# Designing a minibinder against a probable lipoprotein from Tenacibaculum

Target, a probable lipoprotein from Tenacibaculum (possibly one domain of it): MKKILILFCSILLFASCSSNEELSSSSSDDLLTRHPWVNSNSEIVEITNHGNLSYNEAKTKIENRLKERDKLKTVLSFKRDGSGKILYPENNTLSDSKFGWLTVPPNKLRLIMSTSAQTLLFEYTVDNSRLSLIFDEEYQYNGILIKYIIKWNFNKQ

Starting binder: NSSSKDFTLDYLKEVFKELKEKVQEMKKKGEYSQKEILEFAKEYLRKNGGGKLDFFLFLAKNQ

In silico complex, binder last:
Amino acid sequence: MKKILILFCSILLFASCSSNEELSSSSSDDLLTRHPWVNSNSEIVEITNHGNLSYNEAKTKIENRLKERDKLKTVLSFKRDGSGKILYPENNTLSDSKFGWLTVPPNKLRLIMSTSAQTLLFEYTVDNSRLSLIFDEEYQYNGILIKYIIKWNFNKQ
Amino acid sequence: NSSSKDFTLDYLKEVFKELKEKVQEMKKKGEYSQKEILEFAKEYLRKNGGGKLDFFLFLAKNQ
């Protein structure tokens, strides 16, 4: 398996967690599946590598990128059978965009594209009205590799 | 100029459209394994300003 495709933490390693942070994984699964989630905004958590760019230049480029992606108003929905969907209002139709999901205690959410074995691993928080996904990202800007951590925020639909 | 070619939603949509056409061509020729097509798509997005999330979303839309 390629190193890029291994973004998971072993469930066994993270099974022991403070009860204060996660009361119940079934409670989190109930919240995730209760309603669709629409992207509201995105935030930079950290810029971990900005190459030859100054921090402020990199920050500006990342912020522009996040604002553009937020225009998609991405909708995520999760079903109890472990399936999920990604929708965009512009298309306004149910997508064939299906993913698998599972929570990994104490605070991870894994999305899986089953036909290609590609995965994304998020730290997440969820309550009745908000969902946040935190993950690392990278992209190249004029040959400069920029690496950062973002928080992808959603409101209940 | 180069700043006007920065990441926009329209630019991303064009990258996805072009990548979809290239992947369809590769599949039609039958000369490439699924792994080779996935690596091509990942690298194409990386070179054109995409990231991990864009790659995952591309796969989701084209499954």

All structures and effects described here are computational predictions, evaluated at the binding interface rather than measured.

## Trial 1: Lys52Met and Ala60Ile

Together, Lys52Met and Ala60Ile in the binder's third helix were computed to be unfavorable. Lys52 had formed a salt bridge with target Asp136 and a backbone hydrogen bond to Glu137; methionine kept neither. Ile60 retained alanine's contacts with target Ser97 and Met113 and also reached Ile86. The lost polar contacts may have outweighed the extra packing, but the two effects could not be separated. The starting design remained the baseline.

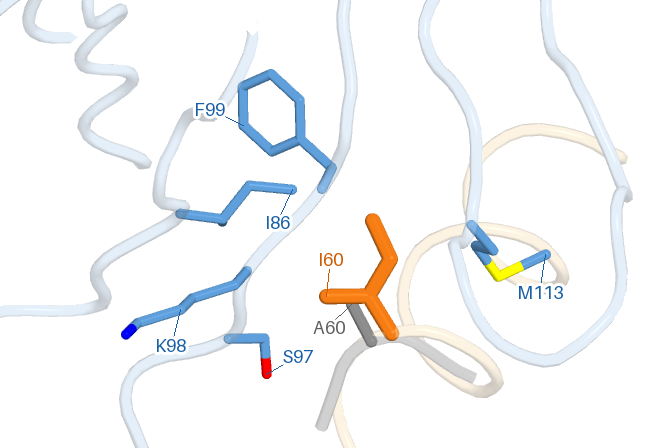
Ala60Ile near target Ile86, Ser97 and Met113, with the old side chain gray, the new one orange and the target's residues blue. Each close-up shows one of several predicted models, with close polar atoms joined by dashes; a bond that most other predictions lack is treated as absent in the text.

## Trial 2: Leu38Arg

Leu38Arg, in the second helix, was also computed to be unfavorable. Arginine lay against target Ser116 as leucine had, bringing a charge but finding no acidic partner. Binder Gln34 and Gln63 lost their hydrogen bonds to target Thr115, so the longer side chain may have disturbed the fit along this target loop.

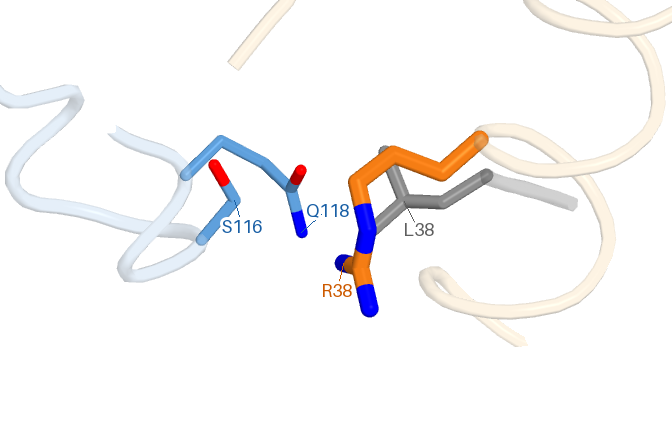
Leu38Arg beside target Ser116 and Gln118.

## Trial 3: Glu39Met and Phe55Asp

Combining Glu39Met with Phe55Asp was computed to be strongly unfavorable, and no reliable pose emerged. Glu39, in the second helix, had made no consistent contact, whereas Phe55, in the third, had rested against target Gln118. Replacing that ring with a small, charged group seemed the likelier cause, though it was not tested alone.

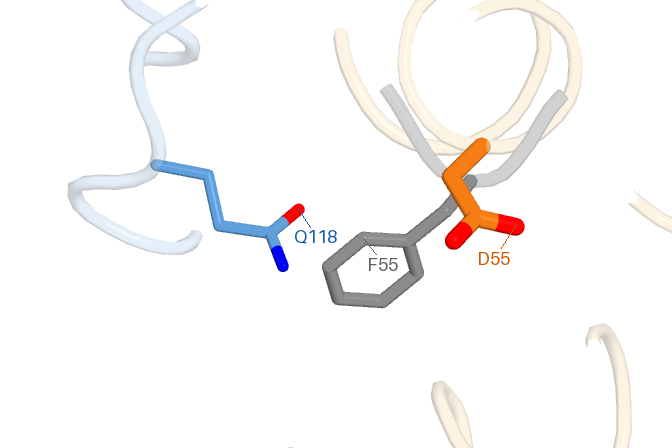
Phe55Asp beside target Gln118.

## Trial 4: Glu39Tyr

Glu39Tyr was computed to be essentially neutral and was not kept. Neither glutamate nor tyrosine engaged the target consistently. That tolerance added to the suspicion that Phe55Asp had caused the trouble in trial 3.

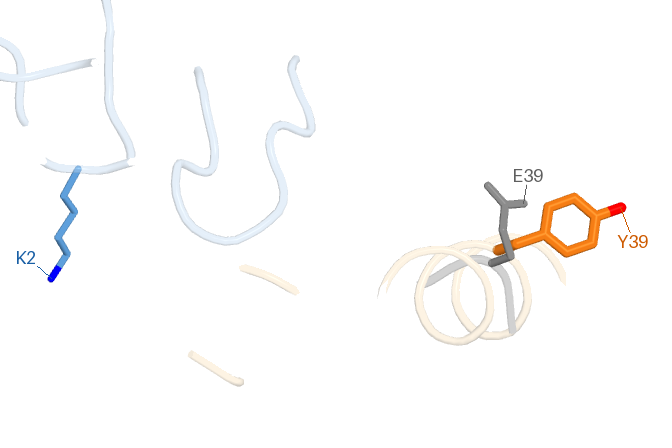
Glu39Tyr with target Lys2.

## Trial 5: Leu59Phe

In the third helix, Leu59Phe was computed to be unfavorable. Leucine had packed against target Gln118, while the phenylalanine sat against Met113 instead. Its neighbors shifted too: binder Phe56 gained target Ile86 but lost Ile112 and Thr119, and binder Gln63 lost its hydrogen bond to Thr115. The larger ring probably changed how the helix was seated.

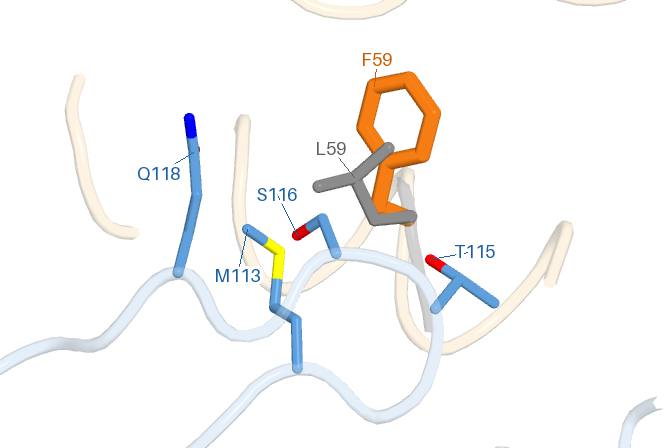
Leu59Phe among target Met113, Thr115, Ser116 and Gln118.

## Trial 6: Leu9Lys and Gln63Leu

The pairing of Leu9Lys and Gln63Leu was computed to be very unfavorable, leaving the binder's placement uncertain. Leu9, in the first helix, had packed against target Lys71 and Leu72, with its backbone hydrogen-bonded to Glu68. Gln63, at the C-terminus, had touched target Met113 and hydrogen-bonded to Thr115. Lysine would put a positive charge next to Lys71, and leucine has no side-chain hydrogen-bonding group, so either could have been responsible.

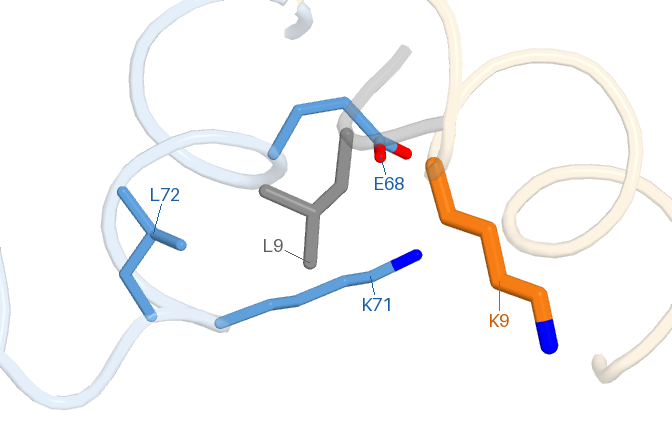
Leu9Lys near target Glu68, Lys71 and Leu72, with the variant laid onto the earlier design's pose.

## Trial 7: Lys61Ala

Lys61Ala, at the end of the binder's third helix, was computed to be favorable and became the new baseline. The lysine had leaned on target Tyr88, whereas alanine only grazed Ser95 and Ser97, so the contacts alone did not explain the gain. Perhaps confining a long, charged side chain without a salt-bridge partner had cost more than its packing returned.

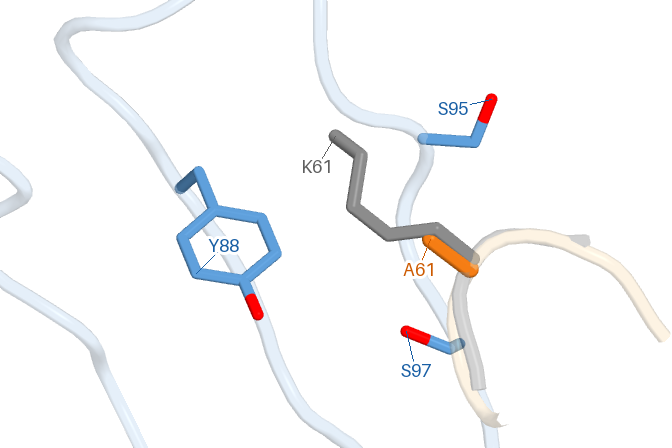
Lys61Ala near target Tyr88, Ser95 and Ser97.

## Trial 8: Leu53His and Phe56Tyr

On the new baseline, Leu53His with Phe56Tyr was computed to be markedly unfavorable. Both sit in the third helix. His53 preserved leucine's packing against target Arg69, Phe135 and Trp152 and added a hydrogen bond to Arg69. Phe56 had nestled among target Phe99, Leu111, Ile112, Met113, Thr119 and Leu120, but tyrosine held only Leu120. Each substitution brought a polar group into largely hydrophobic surroundings, and either may have been costly.

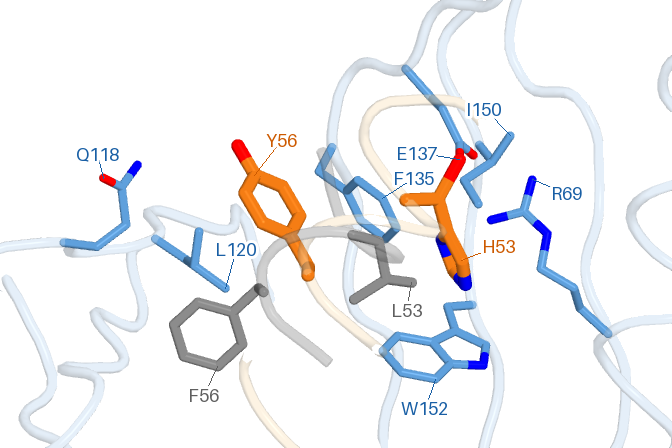
Leu53His and Phe56Tyr near target Arg69, Leu120, Phe135, Glu137 and Trp152.

## Trial 9: Phe56Lys

Phe56Lys alone was computed to be strongly unfavorable, with no dependable model of the complex. It removed the ring from the pocket lined by target Leu111, Met113 and Leu120 and offered a flexible, charged chain in return. This pointed to Phe56 as an anchor whose shape and nonpolar character suited the site.

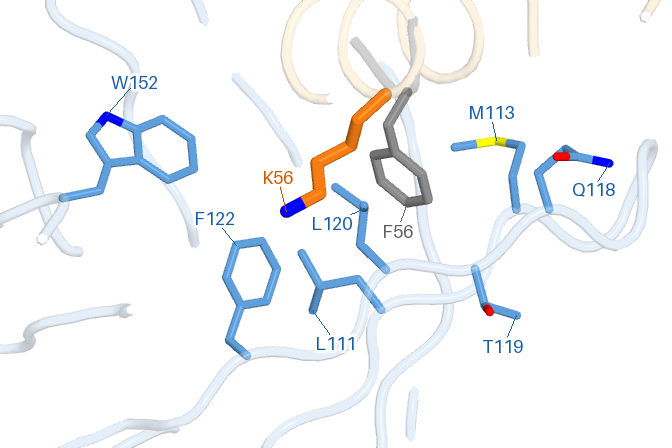
Phe56Lys near target Leu111, Met113 and Leu120, with the variant laid onto the earlier design's pose.

## Trial 10: Thr8Val and Phe56Asn

Thr8Val plus Phe56Asn was likewise computed to be highly unfavorable, and the binder could not be placed with confidence. Thr8, in the N-terminal loop, had merely brushed target Glu68. Asparagine is small and polar, a poor stand-in for the buried ring, which made position 56 the more plausible culprit.

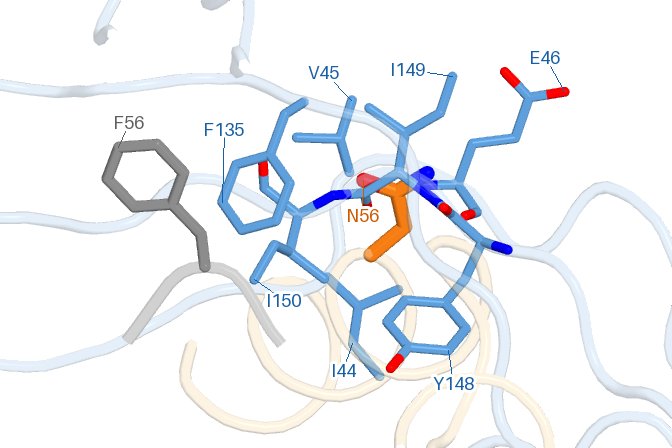
Phe56Asn with target Ile44, Val45, Phe135 and Ile150, the variant laid onto the earlier design's pose.

## Trial 11: Leu53Met

Leu53Met was computed to be strongly unfavorable. Methionine kept the packing against target Arg69, Phe135 and Trp152 and the backbone hydrogen bond to Glu137, and even reached Phe122, while binder Phe56 slipped off target Ile112. Such modest changes did not account for so large a penalty. The site may need leucine's particular branched shape, with hydrophobicity alone being insufficient.

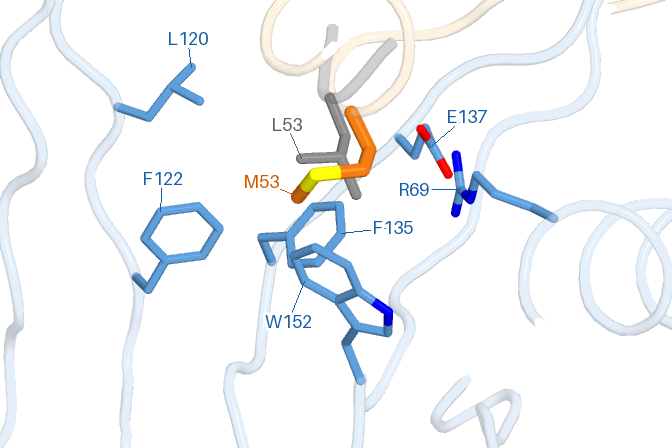
Leu53Met among target Arg69, Phe122, Phe135 and Trp152.

## Trial 12: Lys13Phe and Gly51Ser

Lys13Phe and Gly51Ser together were computed to be favorable, and both joined Lys61Ala in the baseline. In the first helix, Lys13 had only skimmed target Asn91 and Thr93; phenylalanine packed against both, as well as Leu72 and Leu94. In the loop before the third helix, Gly51 had made glancing contacts, whereas serine hydrogen-bonded to target Arg69 and Glu137. Binder Lys52 also settled against target Glu137 and Glu138, giving up its packing on Leu120 and Asp136.

A ring covering exposed leucines and a small hydroxyl between opposite charges both made chemical sense, but their contributions were not isolated.

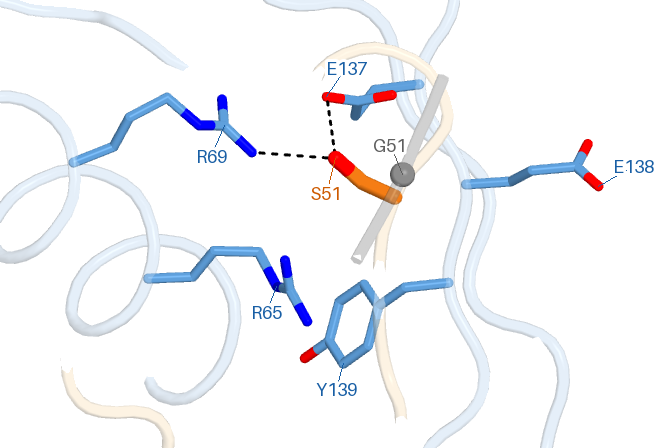
Gly51Ser near target Arg65, Arg69, Glu137 and Glu138.

## Trial 13: Asn1Asp and Ser4Ala

Asn1Asp with Ser4Ala was computed to make little difference, and the baseline stood. Position 1 had no persistent target contact in either form. Ser4 had brushed target Tyr141 and Asn142, and alanine brushed only Tyr141. The tip of the N-terminal loop appeared to contribute little.

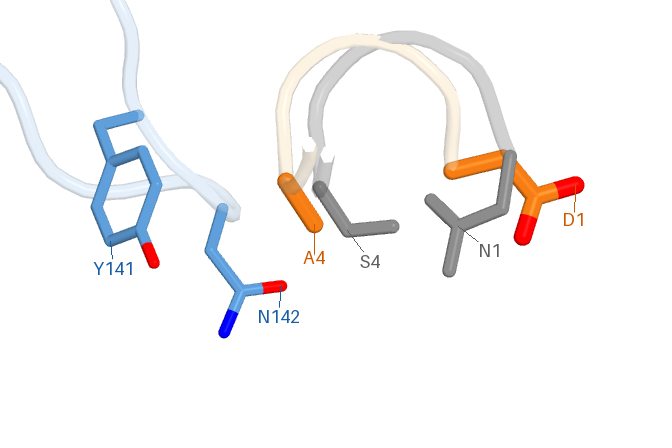
Ser4Ala and Asn1Asp with target Tyr141 and Asn142.

## Trial 14: Gly50Glu and Leu53Ile

Introducing Gly50Glu alongside Leu53Ile was computed to be very unfavorable and yielded no trustworthy pose. Gly50, in the loop before the third helix, had lain close to target Arg65, Glu138 and Tyr139; glutamate could restrict that loop and repel Glu138. Isoleucine branches nearer the backbone than leucine and may fit poorly against target Phe135 and Trp152. That would agree with the sensitivity seen for Leu53Met, although either substitution could have done the damage.

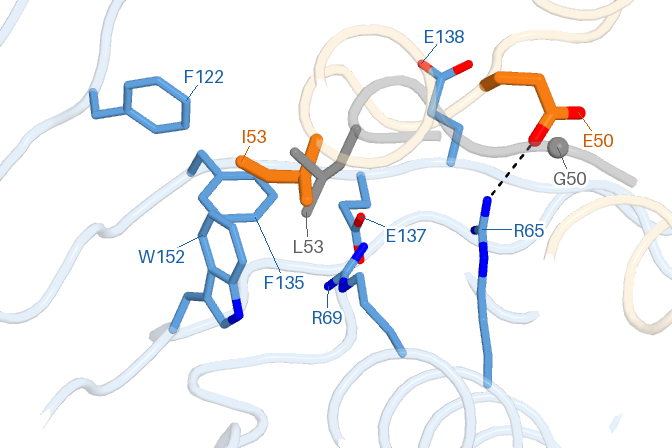
Leu53Ile and Gly50Glu near target Arg65, Arg69, Phe135, Glu138 and Trp152.

## Trial 15: Phe56Trp and Gln63Arg

Phe56Trp and Gln63Arg were jointly computed to be strongly unfavorable. Tryptophan kept target Leu111, Met113 and Leu120, lost Thr119 and reached Ile86 and Phe99. Gln63 had by now been hydrogen-bonding to the backbone of target Lys98 and packing on Thr115; arginine did neither. Binder Lys52 also lost its hold on target Glu137 and Glu138. The bulkier ring may have displaced the helix, but the terminal substitution could have shared the blame.

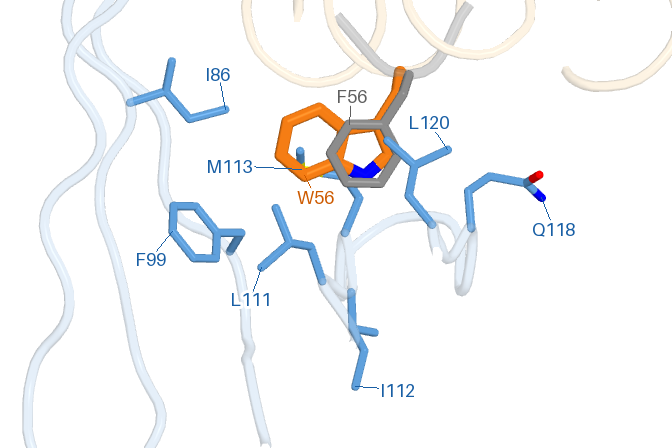
Phe56Trp among target Ile86, Phe99, Leu111, Met113 and Leu120.

## Trial 16: Phe7Tyr and Lys52Asp

Phe7Tyr combined with Lys52Asp was computed to be unfavorable. In the N-terminal loop, Tyr7 still packed against target Arg65 and Glu68 but lacked the backbone hydrogen bond to Asn64. Asp52 gave up lysine's contacts with target Asp136, Glu137 and Glu138, and the hydrogen bonds from binder Ser51 to Arg69 and from binder Leu53 to Glu137 also disappeared. Repulsion from that acidic stretch was a reasonable explanation, though Tyr7 may have contributed.

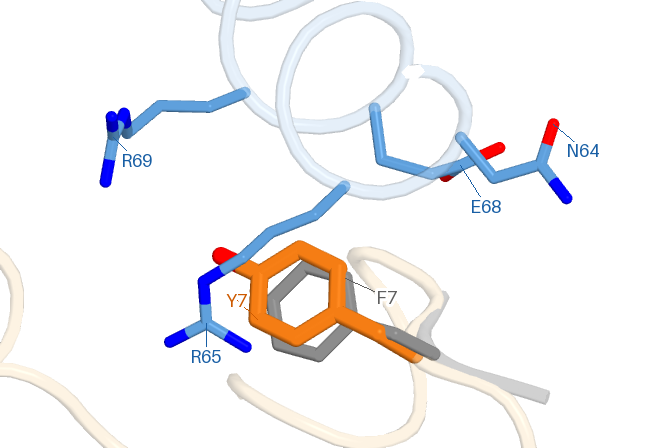
Phe7Tyr beside target Asn64, Arg65, Glu68 and Arg69.

## Trial 17: Gln34Ser

Gln34Ser, in the second helix, was computed to be roughly neutral and was not adopted. Glutamine had hydrogen-bonded to the backbone of target Thr115, and the shorter serine made no lasting contact. The bond was apparently dispensable, perhaps because water can readily replace such bonds at the edge of an interface.

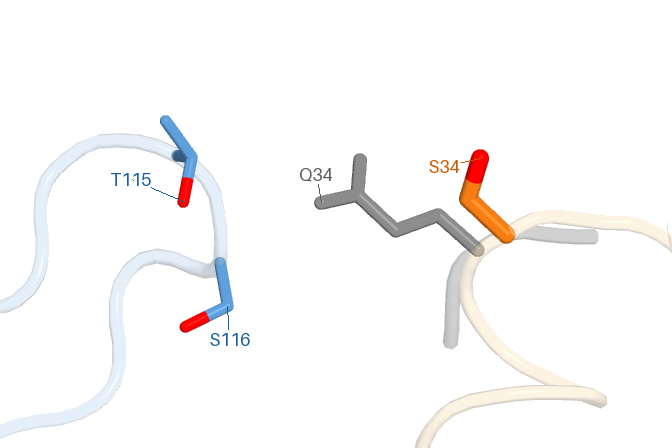
Gln34Ser near target Thr115 and Ser116.

## Trial 18: Asn1Asp

On its own, Asn1Asp was computed to have no appreciable effect and was left out. As in trial 13, neither side chain engaged the target steadily. Binder Lys52 lost its packing against target Glu137, as it had in trial 17, again without evident cost.

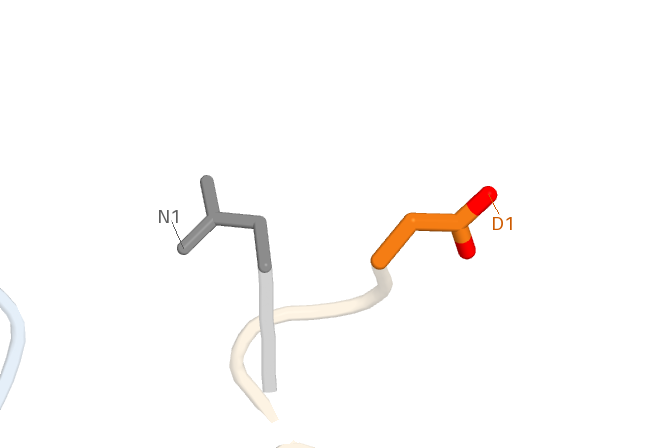
Asn1Asp with the old binder laid onto the new pose and no target residue close enough to be drawn.

## Trial 19: Phe13Asn and Phe56Thr

Phe13Asn together with Phe56Thr was computed to be strongly unfavorable. Asn13 hydrogen-bonded to target Asn91 and still touched Thr93, but no longer covered Leu72 and Leu94. Thr56 kept only target Leu120, losing Leu111, Met113 and Thr119. The new hydrogen bond seemed poor compensation for stripping rings from separate hydrophobic patches.

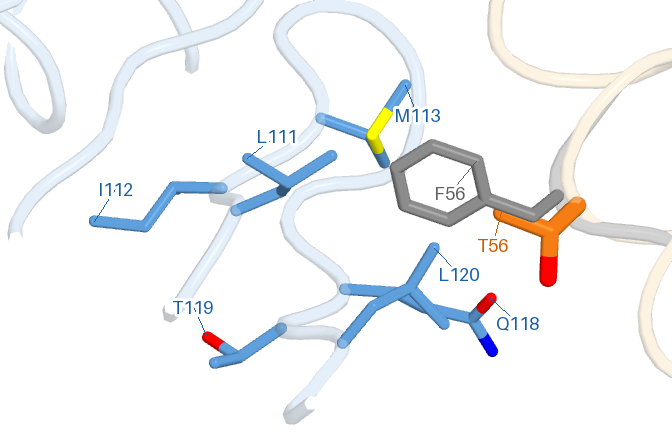
Phe56Thr near target Leu111, Met113, Thr119 and Leu120.

## The final design

The best design was the baseline from trial 12, carrying Lys13Phe, Gly51Ser and Lys61Ala. It was computed to be far more favorable than the starting binder, and its interface was predicted with confidence.

Final binder: NSSSKDFTLDYLFEVFKELKEKVQEMKKKGEYSQKEILEFAKEYLRKNGGSKLDFFLFLAANQ

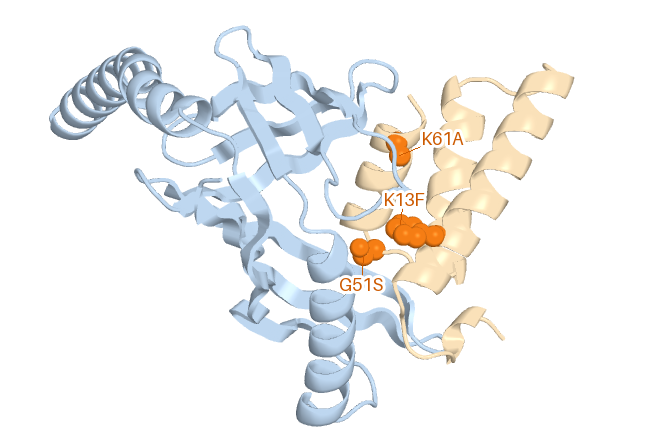
The final complex, with the target pale blue, the binder pale orange and the side chains that differ from the start as orange spheres.

## What this target wants from a binder

The predictions favored an interface anchored by the binder's third helix, with Phe56 against target Leu111, Met113 and Leu120, and Leu53 against Arg69, Phe135 and Trp152. Every variant that altered either position fared much worse, including the single substitutions Phe56Lys and Leu53Met, so exact shape appeared to matter along with hydrophobicity. Beside target Gln118, leucine was preferred to phenylalanine at binder position 59, and Phe55 seemed worth keeping. Alanine was preferred to lysine at binder position 61.

Around these anchors, the favored design matched the target's polar groups: binder Ser51 bridged Arg69 and Glu137, Lys52 faced the acidic stretch from Asp136 to Glu138, and Asp54, never varied, formed salt bridges with Arg65 and Arg69. The binder's N-terminal region supplied further nonpolar packing, with Phe7 on target Arg65 and Glu68, Leu9 on Leu72, and Phe13 on Leu72 and Leu94. Support for positions 7, 9, 13, 51, 52 and 55 came only from paired substitutions.

The predictions argued against putting charged or polar groups in the hydrophobic sites, resizing the anchors, removing the positive charge at binder position 52, or placing arginine at position 38. Binder positions 1, 4, 34 and 39 tolerated the neutral changes described above but offered no predicted gain.